# Fitting a minibinder to a lipocalin-like domain

A surface that mixes oily side chains with polar and charged groups poses a chemical problem. Covering the oily parts is favorable, but any polar group that loses its water along the way needs a new partner. The target here, a lipocalin-like domain-containing protein from Flavobacteriaceae, presents such a site, much of it on loops.

Target sequence: MNLKVMSLFKNKLLFLSLFIFIQLSCSDDENEACTDKIIETTSLENEYGCINTKFGMEINLTDDFMVITNQEDFERLVTGDCQPDIDFSTYDLIIGKKQLTTGNDSIDYQLIENCETNTYILEVTFKQNNTLIAPNLTYHRLIPKLPQTADVIVDITEN

Starting minibinder, 92 residues: GVNPSKYTQEDMQDMFHILMDVILDVLKENPDIEDPEELRELVKKRLKENPDDYLEGYGGYTADEVIDVFDDEADNPQSLKNIFENAKRYLQ

Co-folded model of the target and the binder:
């Protein structure tokens, strides 16, 4: 059995591929210094005890989002049972509306900082079911207060 | 804006399943409905007049509570239209 020869041959192919990738990575060192980050977020339920915000919070948006950065704007723009005094020295609020075509089981969130573009991407995943009620839901996250130069994008997926 | 909700996610899912049964019964008995607002009114009427037919087996909701939840969703015209089209498709 020639296991050592096969291992050396596979290692040579991997080593050659690795050299090619290392050369490209070295020319892109500035890009590696800018690494995307997963940023922890929270919710109005978790921080302020709000209940069922996807149905109980309203904002005058049509399949769109906004970033609310202060209490005056929050109180003016958002209606419903969830009206806490939000700590906007710590948080910004991403809030949006999504018209669904089937029922919804849950909404999952992940915030990613794309440092190459200075963009914050909120990935919003609606996990759908087969019920007939097709709600117009409010989604939201409390996020760390962003730099004033930051761009925010919401990227919606329905499963 | 309207519509504070005081129900949990599980409560909303229960009430949506109740509403599904009412909606389907209304459409089976009224297959010629073309106006989603007509469906909306017949669903509310049926649930109000026959609460035991639909609420038995769920966690103690009243017909008025389920109707309020339905009206909150149906106040959005696109939501009501989607409910109507989904129910018609389900029965095909």

Every structure and binding outcome below comes from computation, and nothing has been measured. The mutants form a ranked series, each made from and compared with the best design so far, called the incumbent. The first incumbent is the starting design, which has no reliably modelled position on the target.

## 1. Asn86Leu

Would swapping the incumbent for the Asn86Leu mutant improve predicted binding?

Result: No, it is a predicted setback. The edit replaces an amide in binder helix 5 with a hydrocarbon of similar size. Neither design settles convincingly on the target, so no contacts explain the difference. Asn86 stays.

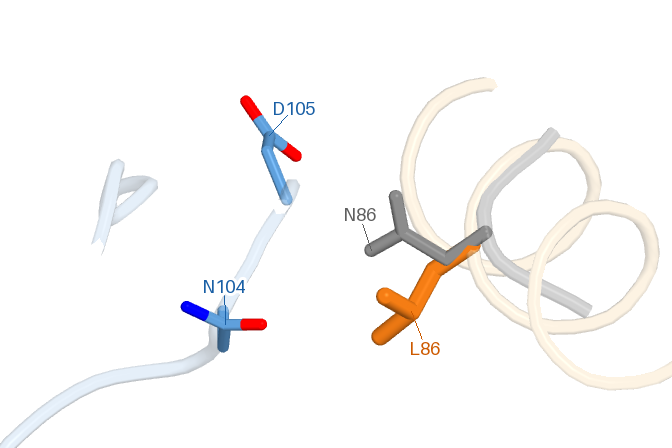
Asn86Leu, with the old binder laid onto the new pose, the old side chain gray, the new one orange, and target Asn104 and Asp105 blue. In every panel, a dashed line is a polar contact in that particular model; some don't hold up in repeat predictions, and the text doesn't count them.

## 2. Gln9Arg

True or false: are the Gln9Arg mutant and the incumbent predicted to bind about equally?

Result: False; the mutant is predicted to bind worse. Arginine puts a long, positive side chain on binder helix 1. The binder's placement is uncertain before and after, leaving the cause open, and the edit is dropped.

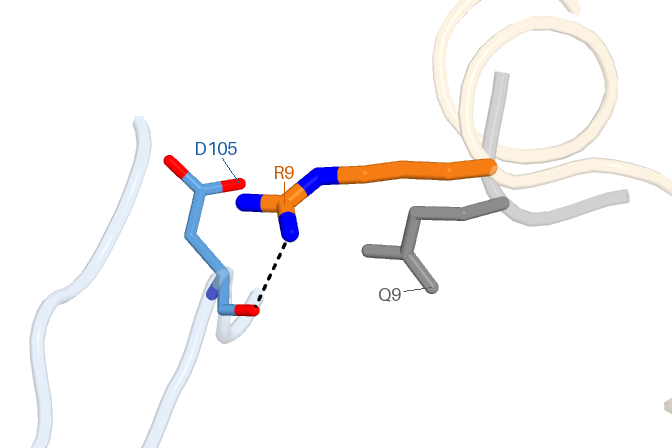
Gln9Arg and target Asp105, with the old binder laid onto the new pose.

## 3. Met20Asp

How does the Met20Asp mutant fare against the target compared with the incumbent?

Result: It fares far better in the prediction and becomes the incumbent. The binder now takes a well-defined position. Asp20, on helix 1, rests against target Thr131 and Leu132 and hydrogen-bonds to the Leu132 backbone. A carboxylate is a much better hydrogen-bond acceptor than methionine's sulfur, so it plausibly anchors the helix to this target loop.

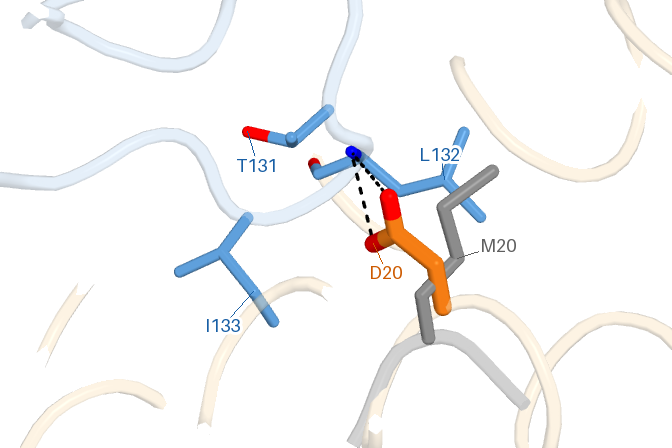
Met20Asp with target Thr131, Leu132 and Ile133.

## 4. Gln13Asn

Does Gln13Asn compromise modelled binding relative to the incumbent?

Result: Yes, modelled binding suffers. Gln13, on binder helix 1, hydrogen-bonds to the backbone of target Asn104, whereas asparagine only grazes target Asp105. The amide survives the edit, but on a stalk one carbon shorter it probably cannot reach its partner. Gln13 stays.

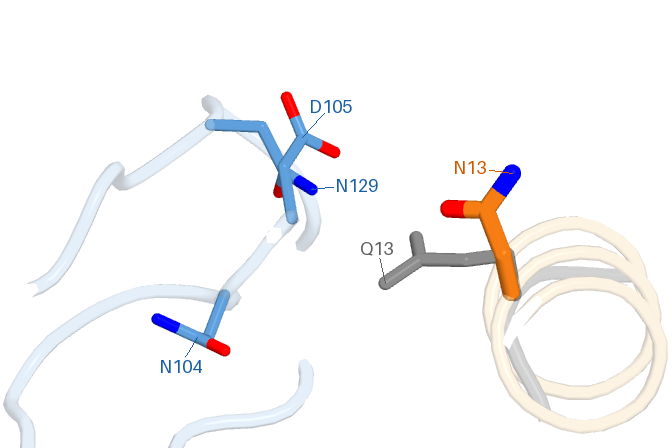
Gln13Asn with target Asn104, Asp105 and Asn129.

## 5. Thr8Leu

Does Thr8Leu weaken or strengthen predicted binding?

Result: It weakens predicted binding, so Thr8 stays. This binder loop residue brushes target Asn52, and leucine brushes target Ile51 instead. Such marginal contacts do not explain the loss, although a polar side chain may be better suited to the rim of an interface.

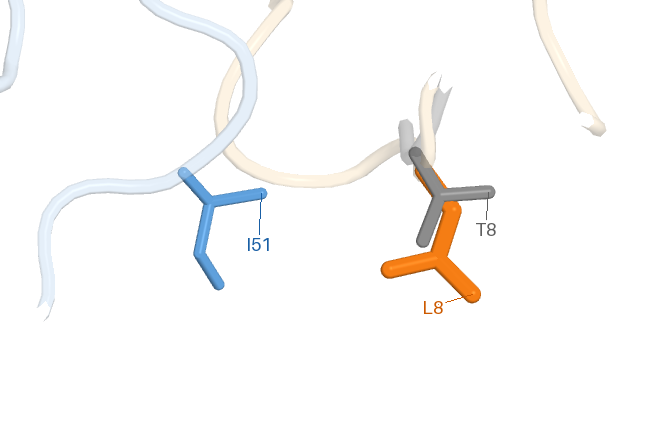
Thr8Leu with target Ile51.

## 6. Gln13Thr

Would replacing the incumbent with the Gln13Thr mutant be an improvement?

Result: No, it is a computed setback and is discarded. Threonine gives up the hydrogen bond to the backbone of target Asn104 and finds no lasting contact in return. Like asparagine, it is polar but shorter than glutamine, which suggests that binder position 13 needs reach as well as polarity.

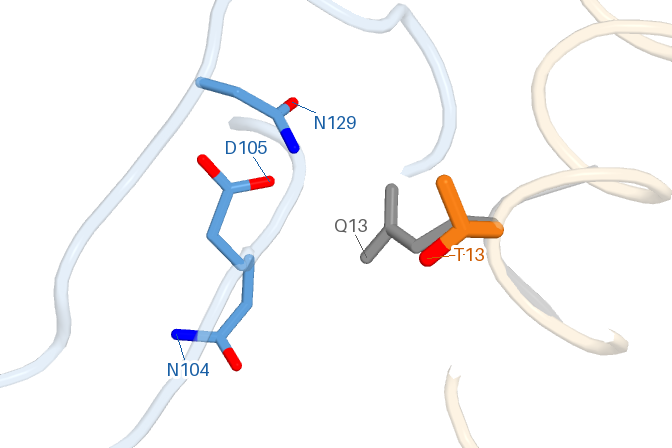
Gln13Thr with target Asn104, Asp105 and Asn129.

## 7. Ser79Asp

Claim: the Ser79Asp mutant and the incumbent are expected to bind about equally. True or false?

Result: False; the mutant is expected to bind far worse. Ser79, on binder helix 5, hydrogen-bonds to target Gln99 and the backbone of target Ala134. Aspartate keeps only a glancing contact with Gln99. The damage spreads, as binder Phe70, Glu73 and Gln78 lose their packing against target Ile133, Pro135 and Gln99, respectively. A larger, charged group that cannot donate a hydrogen bond likely unseats this part of the binder. Ser79 stays.

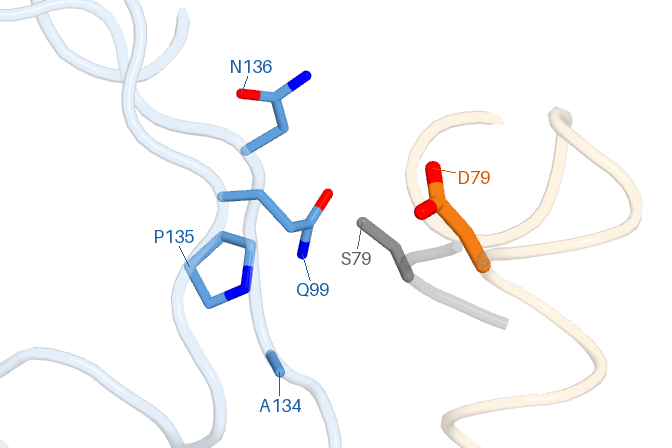
Ser79Asp with target Gln99, Ala134, Pro135 and Asn136.

## 8. Gln9Glu

How does the Gln9Glu mutant compare with the incumbent?

Result: It is predicted to fare better, and Glu9 is carried forward with Asp20. Binder Gln9 lies against target Lys54 and hydrogen-bonds to the backbone of target Asp105. Glutamate trades that bond for a salt bridge with Lys54 and packs against both Lys54 and target Asn52. The attraction appears to outweigh the cost of approaching the like charge of target Glu45. A preference for negative charge would also fit the arginine result, though that comes from a binder with uncertain placement.

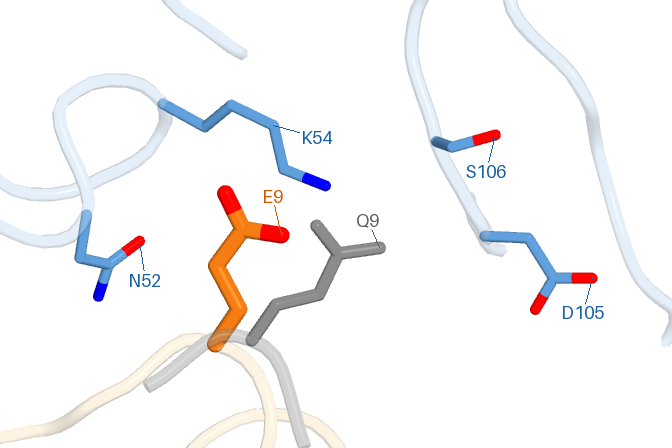
Gln9Glu with target Asn52, Lys54, Asp105 and Ser106.

## 9. Met12Val

Is predicted binding compromised by Met12Val?

Result: Yes, predicted binding is worse, and Met12 stays. Either side chain on binder helix 1 meets target Phe55, and the mutant even separates binder Glu9 from target Glu45, so the contacts offer no clear cause. Long, flexible methionine may fit the ring more closely, and valine's branching near the backbone is generally less favorable in a helix.

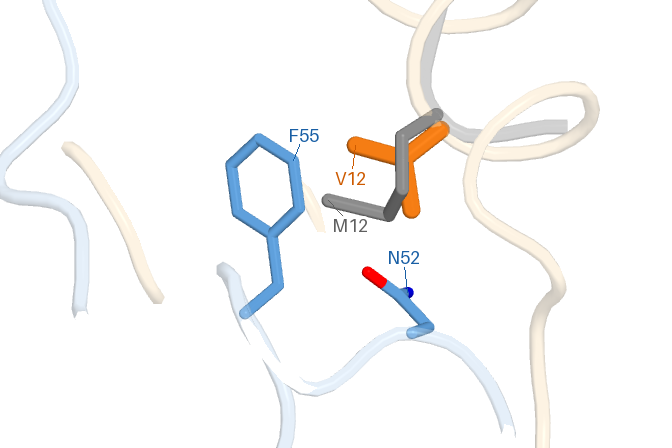
Met12Val with target Asn52 and Phe55.

## 10. Ser5Ala

Does Ser5Ala weaken or strengthen computed binding?

Result: Neither; computed binding holds steady. Ser5, in a binder loop, sits against target Asp81 and hydrogen-bonds to it. Alanine keeps the packing and bonds to Asp81 through its own backbone, so the hydroxyl seems dispensable. With no gain, the incumbent keeps Ser5.

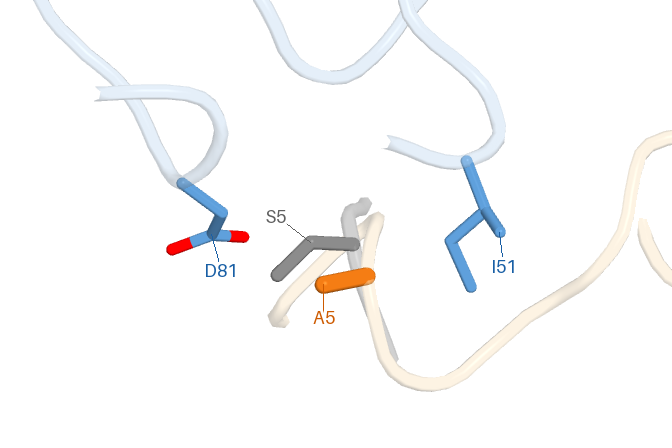
Ser5Ala with target Ile51 and Asp81.

## 11. Asp20Trp

Would trading the incumbent for the Asp20Trp mutant improve the design?

Result: No, it is a large predicted setback. Tryptophan touches target Thr131, Leu132 and Ile133 but lacks aspartate's hydrogen bond to the Leu132 backbone. Binder Leu19 comes away from target Ile133, and binder Ile23 and Leu24 from target Leu132. A new bond from binder Gln13 to the backbone of target Asp105 does not compensate. The bulky ring probably props helix 1 off the loop while removing its polar anchor. Asp20 stays.

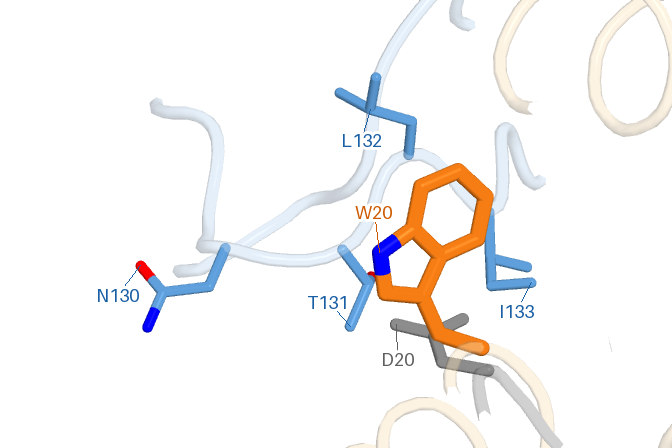
Asp20Trp with target Asn130, Thr131, Leu132 and Ile133.

## 12. Ala87Val

True or false: does the Ala87Val mutant roughly match the incumbent in modelled binding?

Result: False; it is modelled to bind worse. Ala87, on binder helix 5, only skims target Leu132, while valine packs against it. The extra contact does not account for a loss, but valine may crowd its neighbors or destabilize the helix. Ala87 stays.

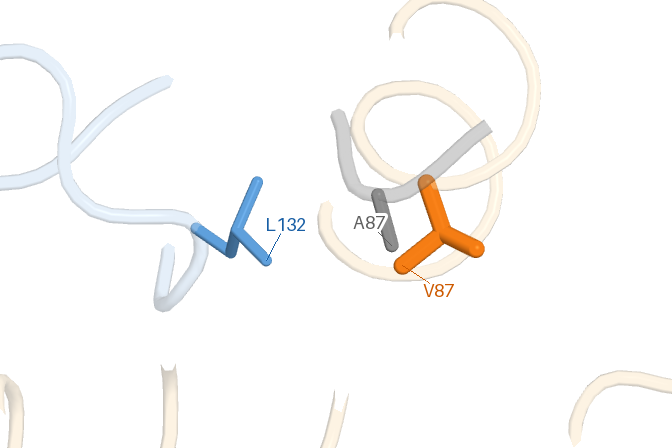
Ala87Val with target Leu132.

## 13. Phe16Arg

How does the Phe16Arg mutant fare beside the incumbent?

Result: It fares far worse in the prediction. Phe16, on binder helix 1, lies against the hydrophobic target residues Phe55 and Ile133. Arginine reaches the same residues, but likely pays heavily for bringing a charge into oily surroundings. Binder Glu9 is no longer close to target Glu45, which does not rescue the mutant. Phe16 stays.

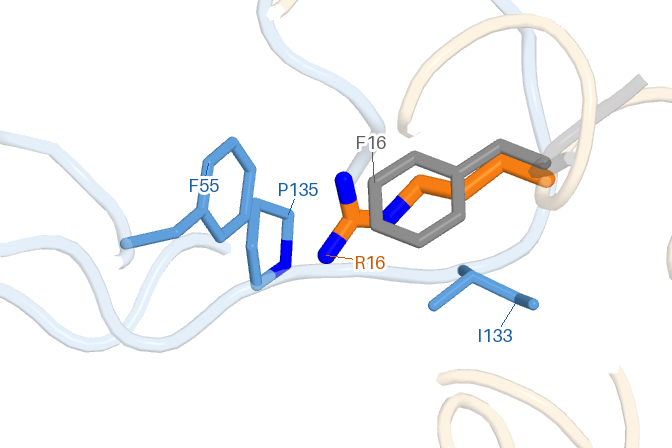
Phe16Arg with target Phe55, Ile133 and Pro135.

## 14. Gln13Asn with Glu9 present

Does Gln13Asn compromise predicted binding now that the incumbent carries Glu9?

Result: Yes, predicted binding again declines. Binder Asn13 loses glutamine's hydrogen bond to the backbone of target Asn104, this time making only faint contact with target Asn129. The same loss in both backgrounds supports the idea that length matters here, and Gln13 is retained.

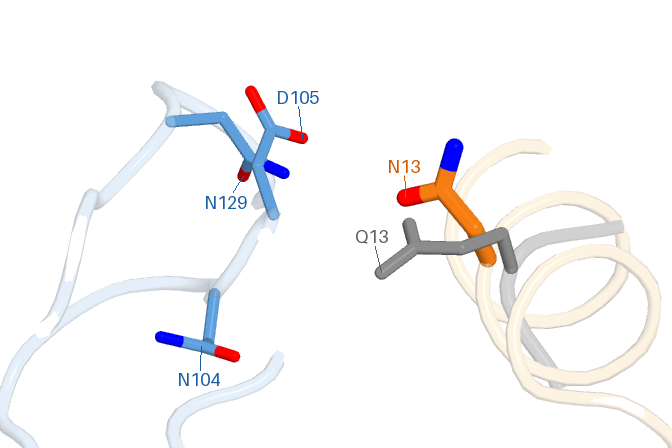
Gln13Asn with target Asn104, Asp105 and Asn129.

## 15. Phe16Lys

Is Phe16Lys expected to weaken or strengthen binding?

Result: It is expected to weaken binding greatly. With lysine replacing the ring that meets target Phe55 and Ile133, the binder can no longer be placed with confidence. Together with the arginine result, this suggests that the patch tolerates a flexible, positive side chain poorly. Phe16 stays.

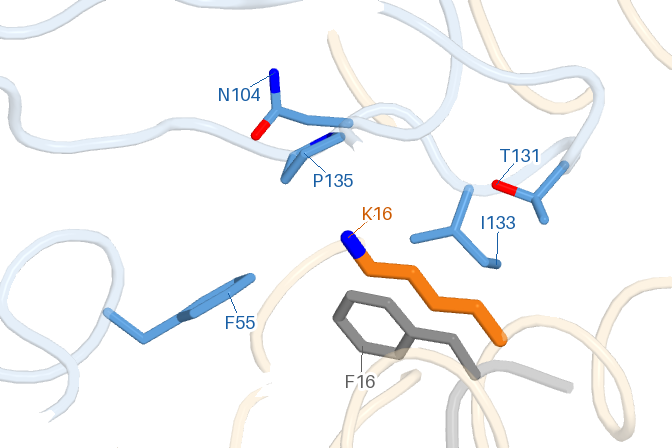
Phe16Lys with target Phe55, Asn104, Thr131, Ile133 and Pro135.

## 16. Gln78Glu

Would swapping the incumbent for the Gln78Glu mutant improve predicted binding?

Result: No, the prediction is a lateral change. Both side chains rest against target Gln99 from binder helix 5. They are nearly the same shape, so this contact appears indifferent to the added charge. The incumbent keeps Gln78.

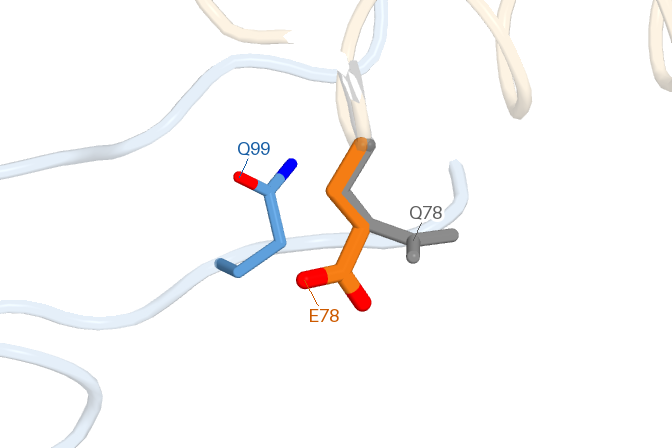
Gln78Glu with target Gln99.

## 17. Pro4Tyr

Claim: the Pro4Tyr mutant and the incumbent are predicted to bind about equally. True or false?

Result: False; the mutant is predicted to bind better and becomes the incumbent. Pro4, in a binder loop, covers target Phe55 and Gly56, and its backbone hydrogen-bonds to target Asn52. Tyrosine keeps these contacts, and the backbones of binder Tyr4 and Ser5 now bond to target Asp81. Proline has no backbone NH, so replacing it plausibly supplies a donor and lets the loop adjust. Meanwhile, binder Glu9 leaves the vicinity of target Glu45 and stops packing against target Lys54.

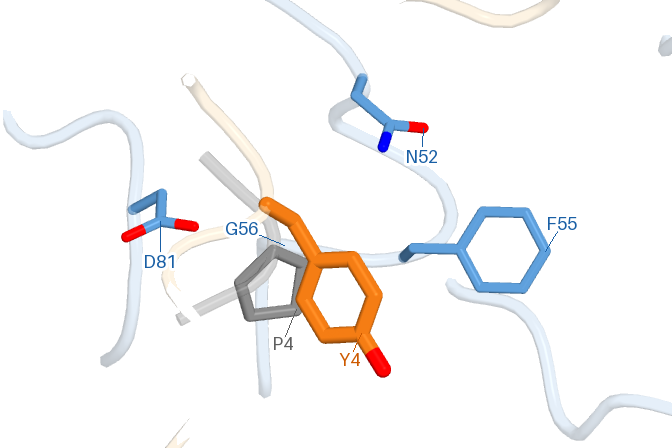
Pro4Tyr with target Asn52, Phe55, Gly56 and Asp81.

## 18. Tyr4Phe

Briefly, how does the Tyr4Phe mutant fare compared with the incumbent?

Result: It is predicted to fare about equally, so Tyr4 stays. Phenylalanine preserves the bonds from the binder backbone to target Asn52 and Asp81, along with the packing against target Phe55 and Gly56. The tyrosine hydroxyl therefore seems to add little.

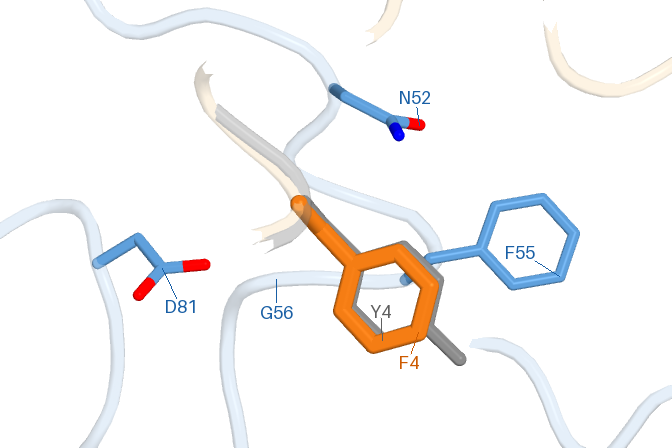
Tyr4Phe with target Asn52, Phe55, Gly56 and Asp81.

## What this target wants from a binder

The best design of the series carries Pro4Tyr, Gln9Glu and Met20Asp. It has a confidently modelled interface and is predicted to bind far better than the start.

Final sequence: GVNYSKYTEEDMQDMFHILDDVILDVLKENPDIEDPEELRELVKKRLKENPDDYLEGYGGYTADEVIDVFDDEADNPQSLKNIFENAKRYLQ

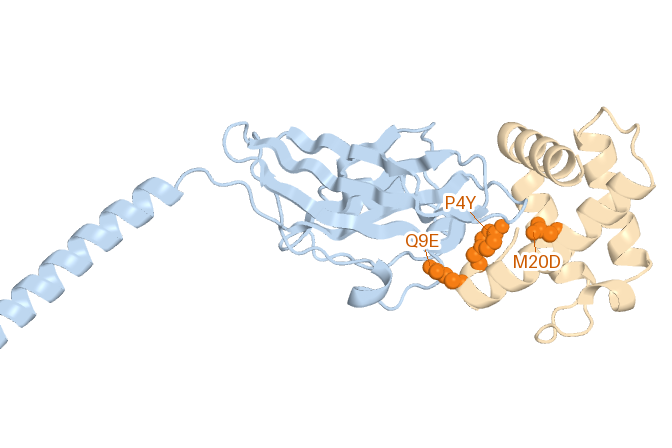
The whole final complex, with the target pale blue, the binder pale orange, and the side chains from Pro4Tyr, Gln9Glu and Met20Asp as orange spheres.

The predictions favor hydrophobic cover for target Phe55, Leu132 and Ile133. Binder Phe16 spans Phe55 and Ile133, and Met12 adds to the cover on Phe55. Binder Leu19, Ile23, Leu24, Phe70 and Ile83 surround Leu132 and Ile133, although no mutant tests them directly.

Around that patch, the predictions favor polar side chains sized to meet the target's backbone: aspartate at binder position 20 for target Leu132, glutamine at 13 for target Asn104, and serine at 79 for target Ala134. Binder Asn82 and Asn86 also bond to the target's backbone. Position 4 does well with an aromatic residue whose backbone can bond to target Asp81. Glutamate is favored at 9, though its salt bridge is not among the final design's steady contacts. Alanine at 5 and glutamate at 78 are tolerated.

The predictions disfavor shorter side chains at binder position 13, valine at 12 or 87, and leucine at 8, as well as arginine at 9 and leucine at 86 in the starting design. They count most heavily against positive charge at 16, a bulky ring at 20, and a carboxylate in place of the small hydroxyl at 79.